Scientist: The target is a carboxypeptidase regulatory-like domain-containing protein from an Acidobacteriota bacterium: MWNRRRLLACLLLGSSSLWAKKKKKKAAKDENLGLLTGTVFQSSGFSLPGAKVTATAEDDPKVKFETISDGRGEFSFRAPAGAEPGSARRYKVRAEAKGFQPGEKSADVYLAQRTNMNLLLSPEKAQ

The starting nanobody, numbered sequentially, is: QVQLVESGGGLVQAGGSLRLSCGASGTIFSIYEMGWYRQASGKQRELVASIFLRDIIDYADSVKGRFTISRDNAKNTVYLQMNSLKPEDTAVYYCKADVDIGGRGYDYWGQGTQVTVSS

Every structure and binding effect here is computed, not measured.

What does F52Y do? The binder's F52, in CDR2, rests against target F41 and N118.

Colleague: The mutant is a poorer predicted binder, with no reliable placement on the target. The added hydroxyl may fit badly beside F41.

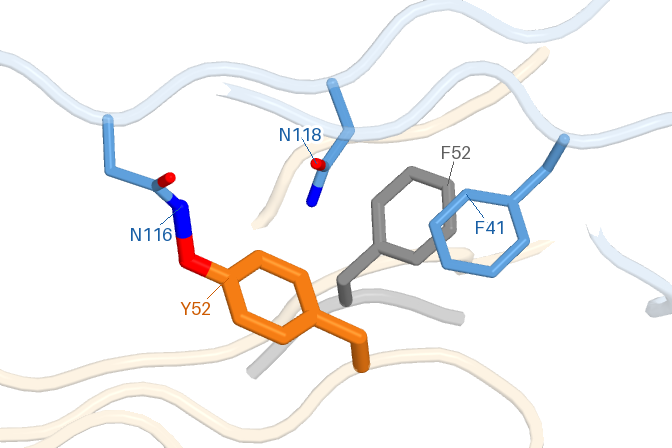
F52Y near target F41, N116 and N118, with the old side chain gray, the new orange and target residues blue. The close-ups each come from a single predicted structure, whose polar contacts are dashed; the text follows the consensus of the predictions, so the two can differ.

Scientist: And G103T+G105H? Both CDR3 glycines hydrogen-bond to target E104, backbone to backbone.

Colleague: The predicted effect is strongly negative, and the binding mode becomes uncertain. Side chains may crowd that close backbone pairing, though either edit could be responsible.

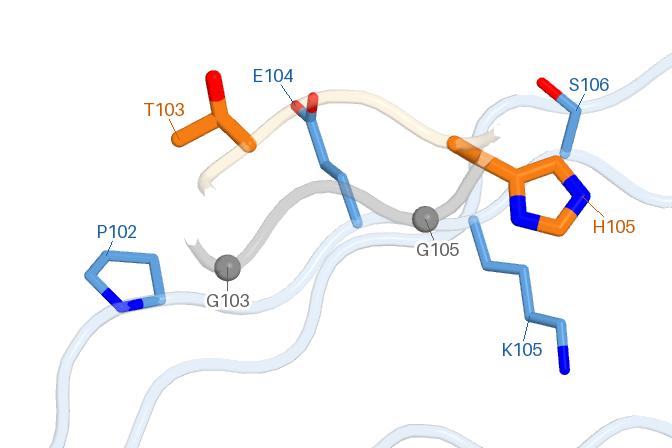
G103T+G105H near target P102, E104, K105 and S106.

Scientist: Next is F29S+D100F. F29, in CDR1, has no lasting target contact, while D100, in CDR3, touches target L120.

Colleague: This pair is expected to help and becomes the working design. S29 makes no steady contact, F100 lies against L120, and framework Q44 gains a hydrogen bond to target Q113. A ring probably suits leucine better than a carboxylate does, but the edits aren't separated here.

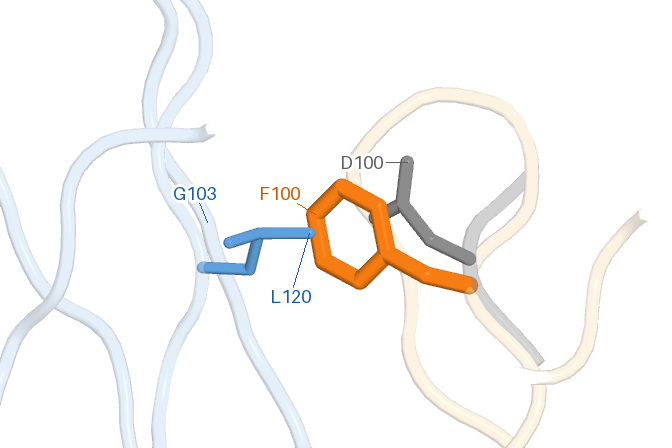
D100F near target G103 and L120.

Scientist: What about I28T+Y32W+I56W? In CDR1, I28 has no steady contact and Y32 hydrogen-bonds to target K105. In CDR2, I56 touches target F41.

Colleague: It is predicted to bind better, so all three carry forward. T28 stays off the interface, W32 meets target S43 and L120, and W56 keeps F41. The binder's F100 also reaches target L119. Larger rings plausibly cover more nonpolar surface, though the credit is shared.

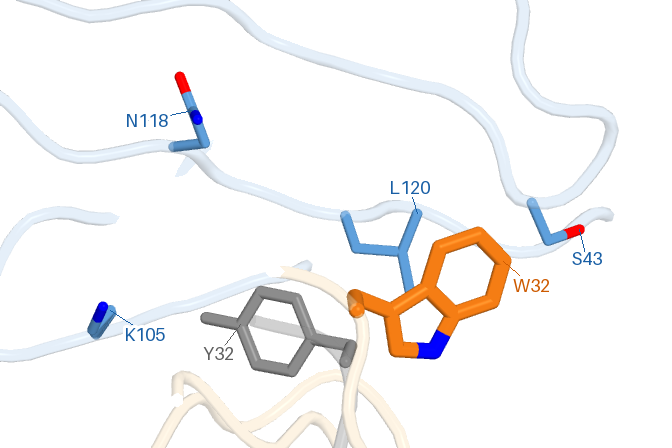
Y32W near target S43, K105, N118 and L120.

Scientist: How does G103P fare, at a glycine bonded to target E104's backbone?

Colleague: It is predicted to weaken binding sharply, leaving no dependable pose. Proline lacks an amide hydrogen and restricts the backbone, and either could disrupt the pairing.

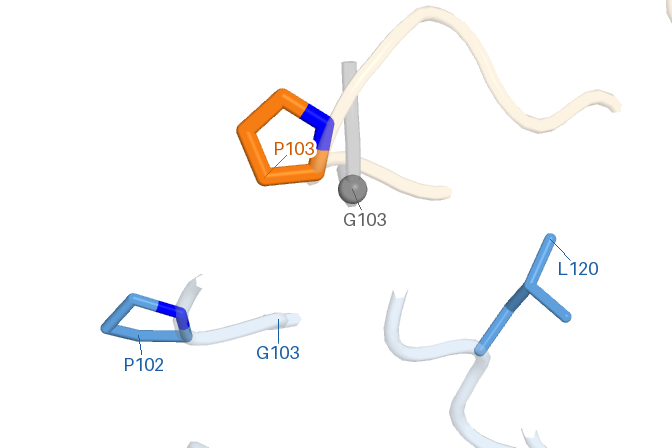
G103P near target P102, G103 and L120.

Scientist: And G105R, at the other glycine paired with target E104?

Colleague: That is expected to hurt badly, and the complex is again uncertain. Arginine might seem a match for glutamate, but there is probably no room for it.

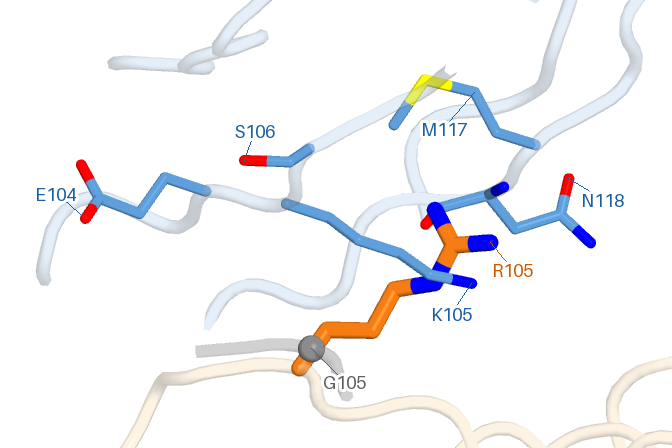
G105R, laid onto the earlier design's pose, near target E104, K105 and N118.

Scientist: F52A+W56T changes two CDR2 rings that touch target F41.

Colleague: The mutant is a much poorer predicted binder, without a trustworthy pose. Shrinking both likely strips away the cover over F41.

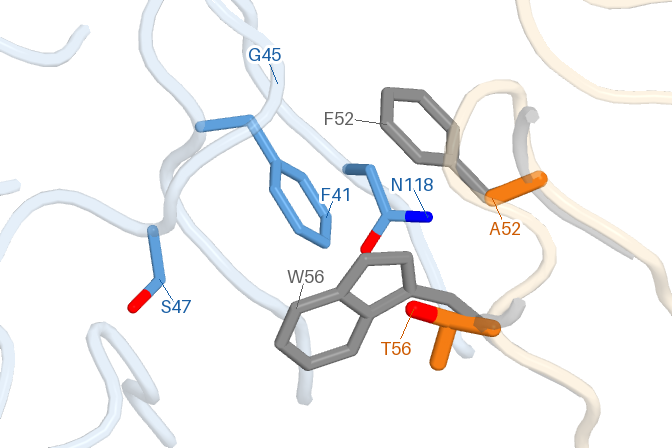
F52A+W56T, laid onto the earlier design's pose, near target F41, G45, S47 and N118.

Scientist: Then F52G+F100G+R104V? F52 touches target F41, F100 touches target L119 and L120, and the binder's R104 forms a salt bridge with target E104.

Colleague: It is predicted to bind far worse, with no clear placement. Both rings and the charge go together, so their costs can't be told apart.

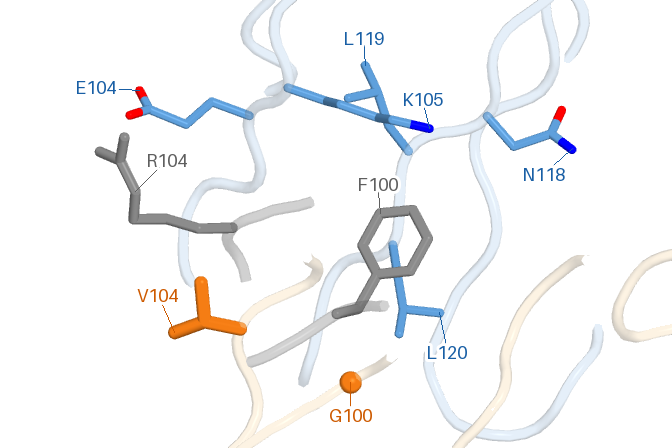
F100G+R104V, laid onto the earlier design's pose, near target E104, L119 and L120.

Scientist: What happens with D98G? That CDR3 aspartate makes a salt bridge to target K105.

Colleague: The predicted effect is strongly positive, and this becomes the working design. G98 has no steady contact, while W56 gains a hydrogen bond to the backbone of target G45. The contacts hardly explain so large a gain. Perhaps glycine relaxes the loop, or the aspartate was costly to bury.

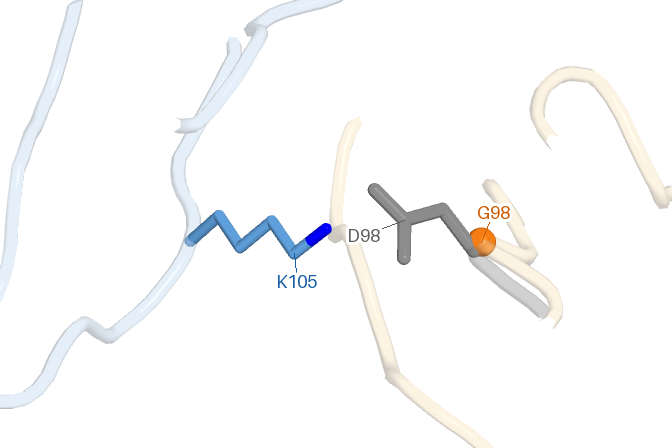
D98G near target K105.

Scientist: Now S50G+F52Y, in CDR2. S50 has no steady contact, and F52 sits against target F41 and N118.

Colleague: This is expected to hurt. Y52 keeps F41 but loses N118, as does the binder's E33. W32 shifts from target S43 to F41 and N118, and F100 leaves target K105. As with F52Y alone, the hydroxyl may be unsettling the fit.

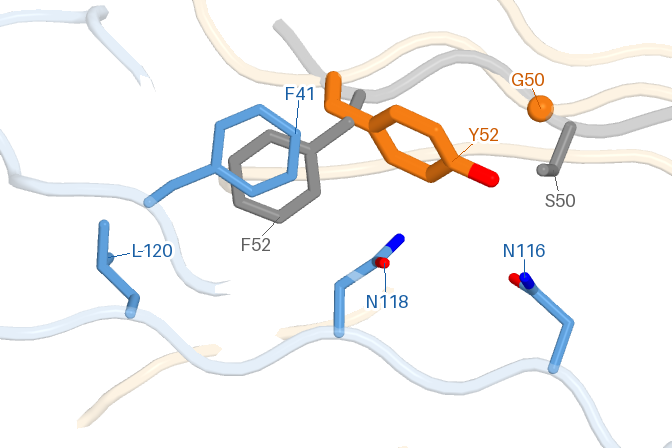
S50G+F52Y near target F41, N116, N118 and L120.

Scientist: And W56F? The tryptophan touches target F41 and S47 and hydrogen-bonds to G45's backbone.

Colleague: Predicted binding is about unchanged, and W56 stays. F56 keeps only F41, which suggests that an aromatic ring there matters more than the hydrogen bond.

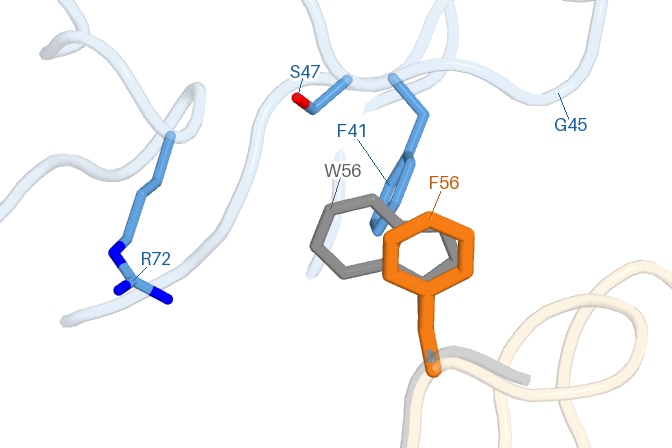
W56F near target F41, G45, S47 and R72.

Scientist: W56I+F100D restores two starting residues. W56 has those same contacts, and F100 now touches target K105, N118, L119 and L120.

Colleague: The pair is predicted to weaken binding greatly. I56 retains only F41, and D100 only L120. The binder's L53 picks up F41, but W32 loses target S43 and E33 loses N118. The rings likely fill space that these smaller residues cannot.

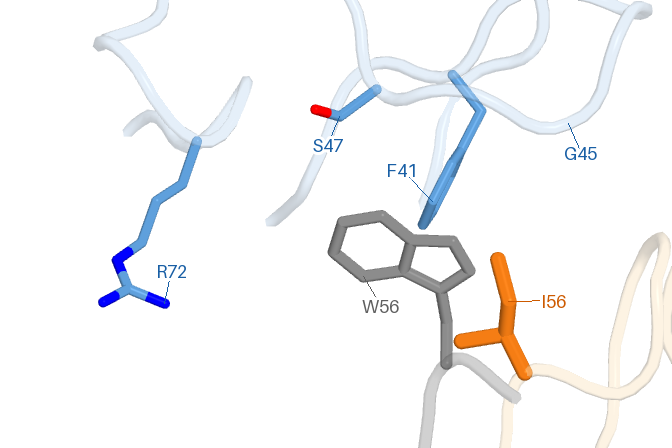
W56I near target F41, G45, S47 and R72.

Scientist: What of L53M+K96Q? L53, in CDR2, touches target G45, and K96, in CDR3, sits near the like-charged target K105.

Colleague: That is a better predicted binder, and both edits join the working design. M53 reaches target S43 as well as G45, and Q96 has no steady contact. Relief of charge repulsion, methionine's longer reach, or both could explain it.

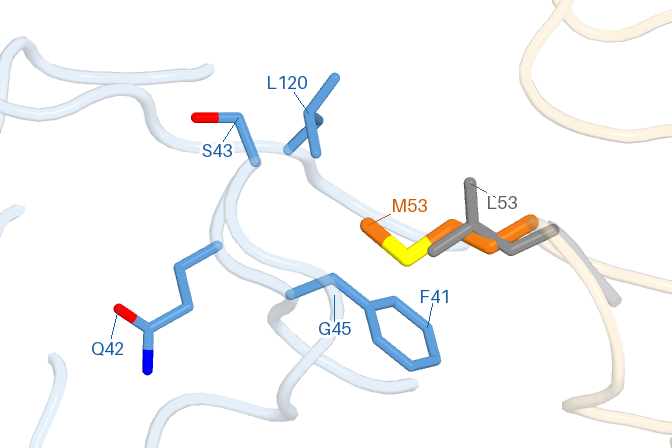
L53M near target F41, S43 and G45.

Scientist: How about G105S, a small side chain on a glycine paired with target E104?

Colleague: It is predicted to bind much worse. S105 keeps the backbone bond and touches target K105, but E33 loses target N118, framework L47 loses N116, and W56 loses its bond to G45. Even serine seems bulky enough to displace the binder.

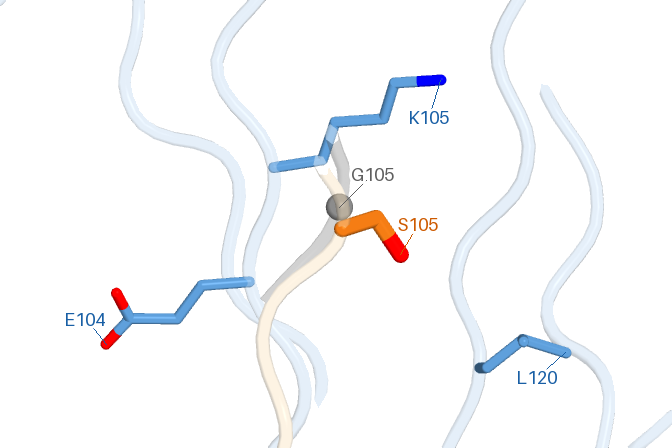
G105S near target E104, K105 and L120.

Scientist: And W32Y+W56I? W32 touches target S43 and L120. W56 lies against target F41, F46 and S47 and bonds to G45.

Colleague: The predicted effect is negative. Y32 keeps only L120, and I56 only F41. The binder's E33, R45 and L47 also lose target N118, Q113 and N116, respectively. Less coverage probably loosens the wider interface.

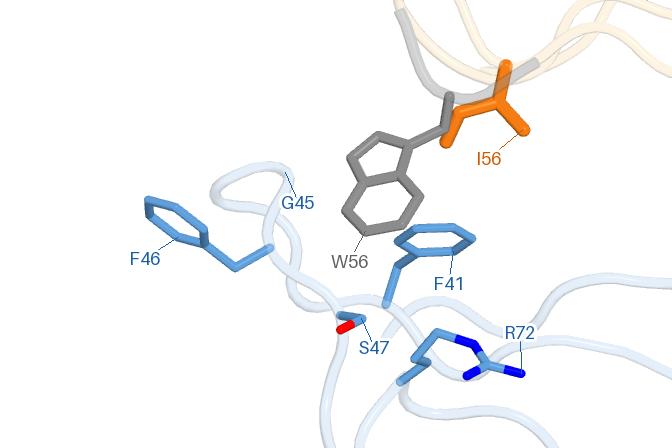
W56I near target F41, G45, F46 and S47.

Scientist: Next, E33S+F52W. E33, in CDR1, hydrogen-bonds to target N118, and F52 touches target F41, N118 and L120.

Colleague: This is expected to hurt severely. S33 loses the bond, while W52 keeps the same partners. The binder's R54 gains target G45 and F46, but M53 loses S43, R45 loses Q113, and W56 loses its G45 bond. The missing glutamate or an oversized ring could be the cause.

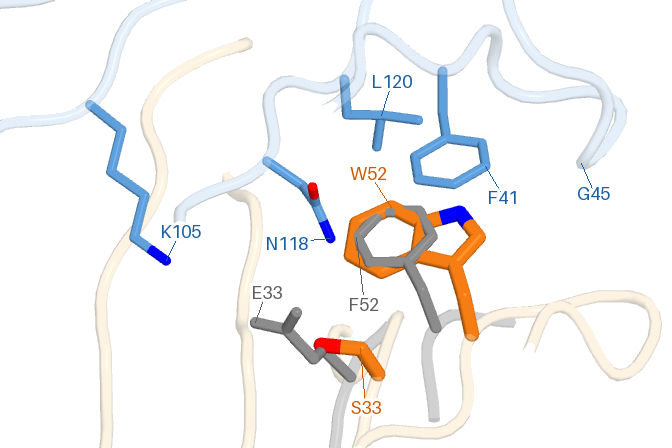
E33S+F52W near target F41, N118 and L120.

Scientist: What does F100W do? F100 rests on target N118, L119 and L120.

Colleague: The mutant is a poorer predicted binder. W100 keeps those and adds target K105, and M53 reaches target F41, but framework R45 loses its backbone bond to Q113. The larger ring may nudge the binder out of position.

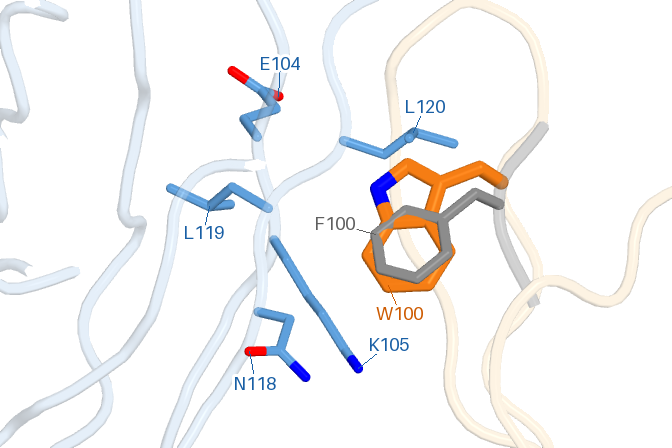
F100W near target K105, N118, L119 and L120.

Scientist: And D58V+G103S+Y106F? D58, in CDR2, forms a salt bridge with target R114. In CDR3, G103 pairs with target E104 and Y106 grazes target K105.

Colleague: Together they are predicted to weaken binding. V58 loses the bridge, and F106 still just brushes K105. S103 keeps its pairing and adds hydrogen bonds to the backbone of target L120 and S122, yet F52 loses L120, M53 loses S43 and F100 loses N118. The lost bridge may contribute, but no edit is isolated.

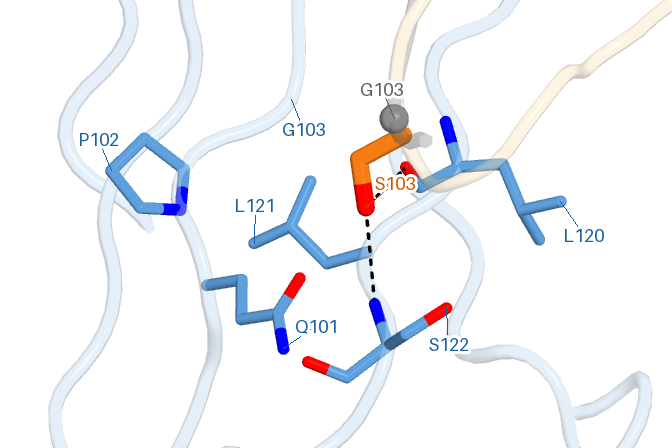
G103S near target P102, L120 and S122.

Scientist: Which design comes out best overall?

Colleague: The working design, carrying I28T+F29S+Y32W+L53M+I56W+K96Q+D98G+D100F. It is a far better predicted binder than the start, with a confidently modelled interface: QVQLVESGGGLVQAGGSLRLSCGASGTTSSIWEMGWYRQASGKQRELVASIFMRDWIDYADSVKGRFTISRDNAKNTVYLQMNSLKPEDTAVYYCQAGVFIGGRGYDYWGQGTQVTVSS

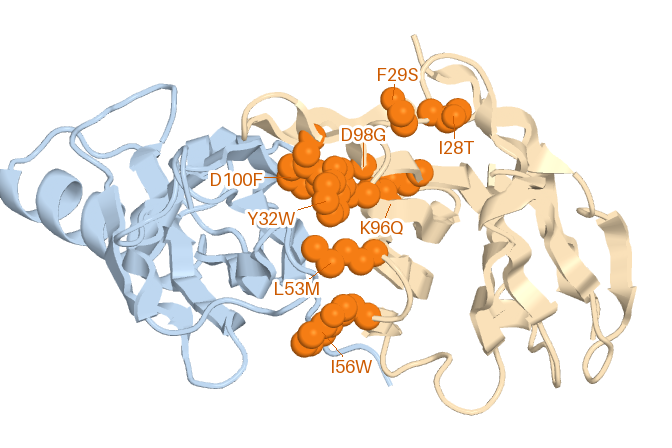
The whole final complex, with the target pale blue, the binder pale orange and side chains that differ from the start as orange spheres.

Scientist: So what does this target want from a binder?

Colleague: The predictions favor aromatic cover over the target's F41 and its stretch from N118 to L120. On the binder, that means phenylalanine at 52 and 100, tryptophan at 32, and tryptophan or phenylalanine at 56. They also favor glycines at 103 and especially 105, whose backbones pair with target E104. Near target K105, glycine is preferred to aspartate at 98. Neutral Q96 and M53 are favored as a pair.

The best design also keeps E33 bonded to target N118, and salt bridges from D58, R104 and D107 to target R114, E104 and K105, respectively, though none is tested alone. The predictions argue against a side chain at 105, proline at 103, tyrosine at 52, tryptophan at 100, and trading the main rings for small residues.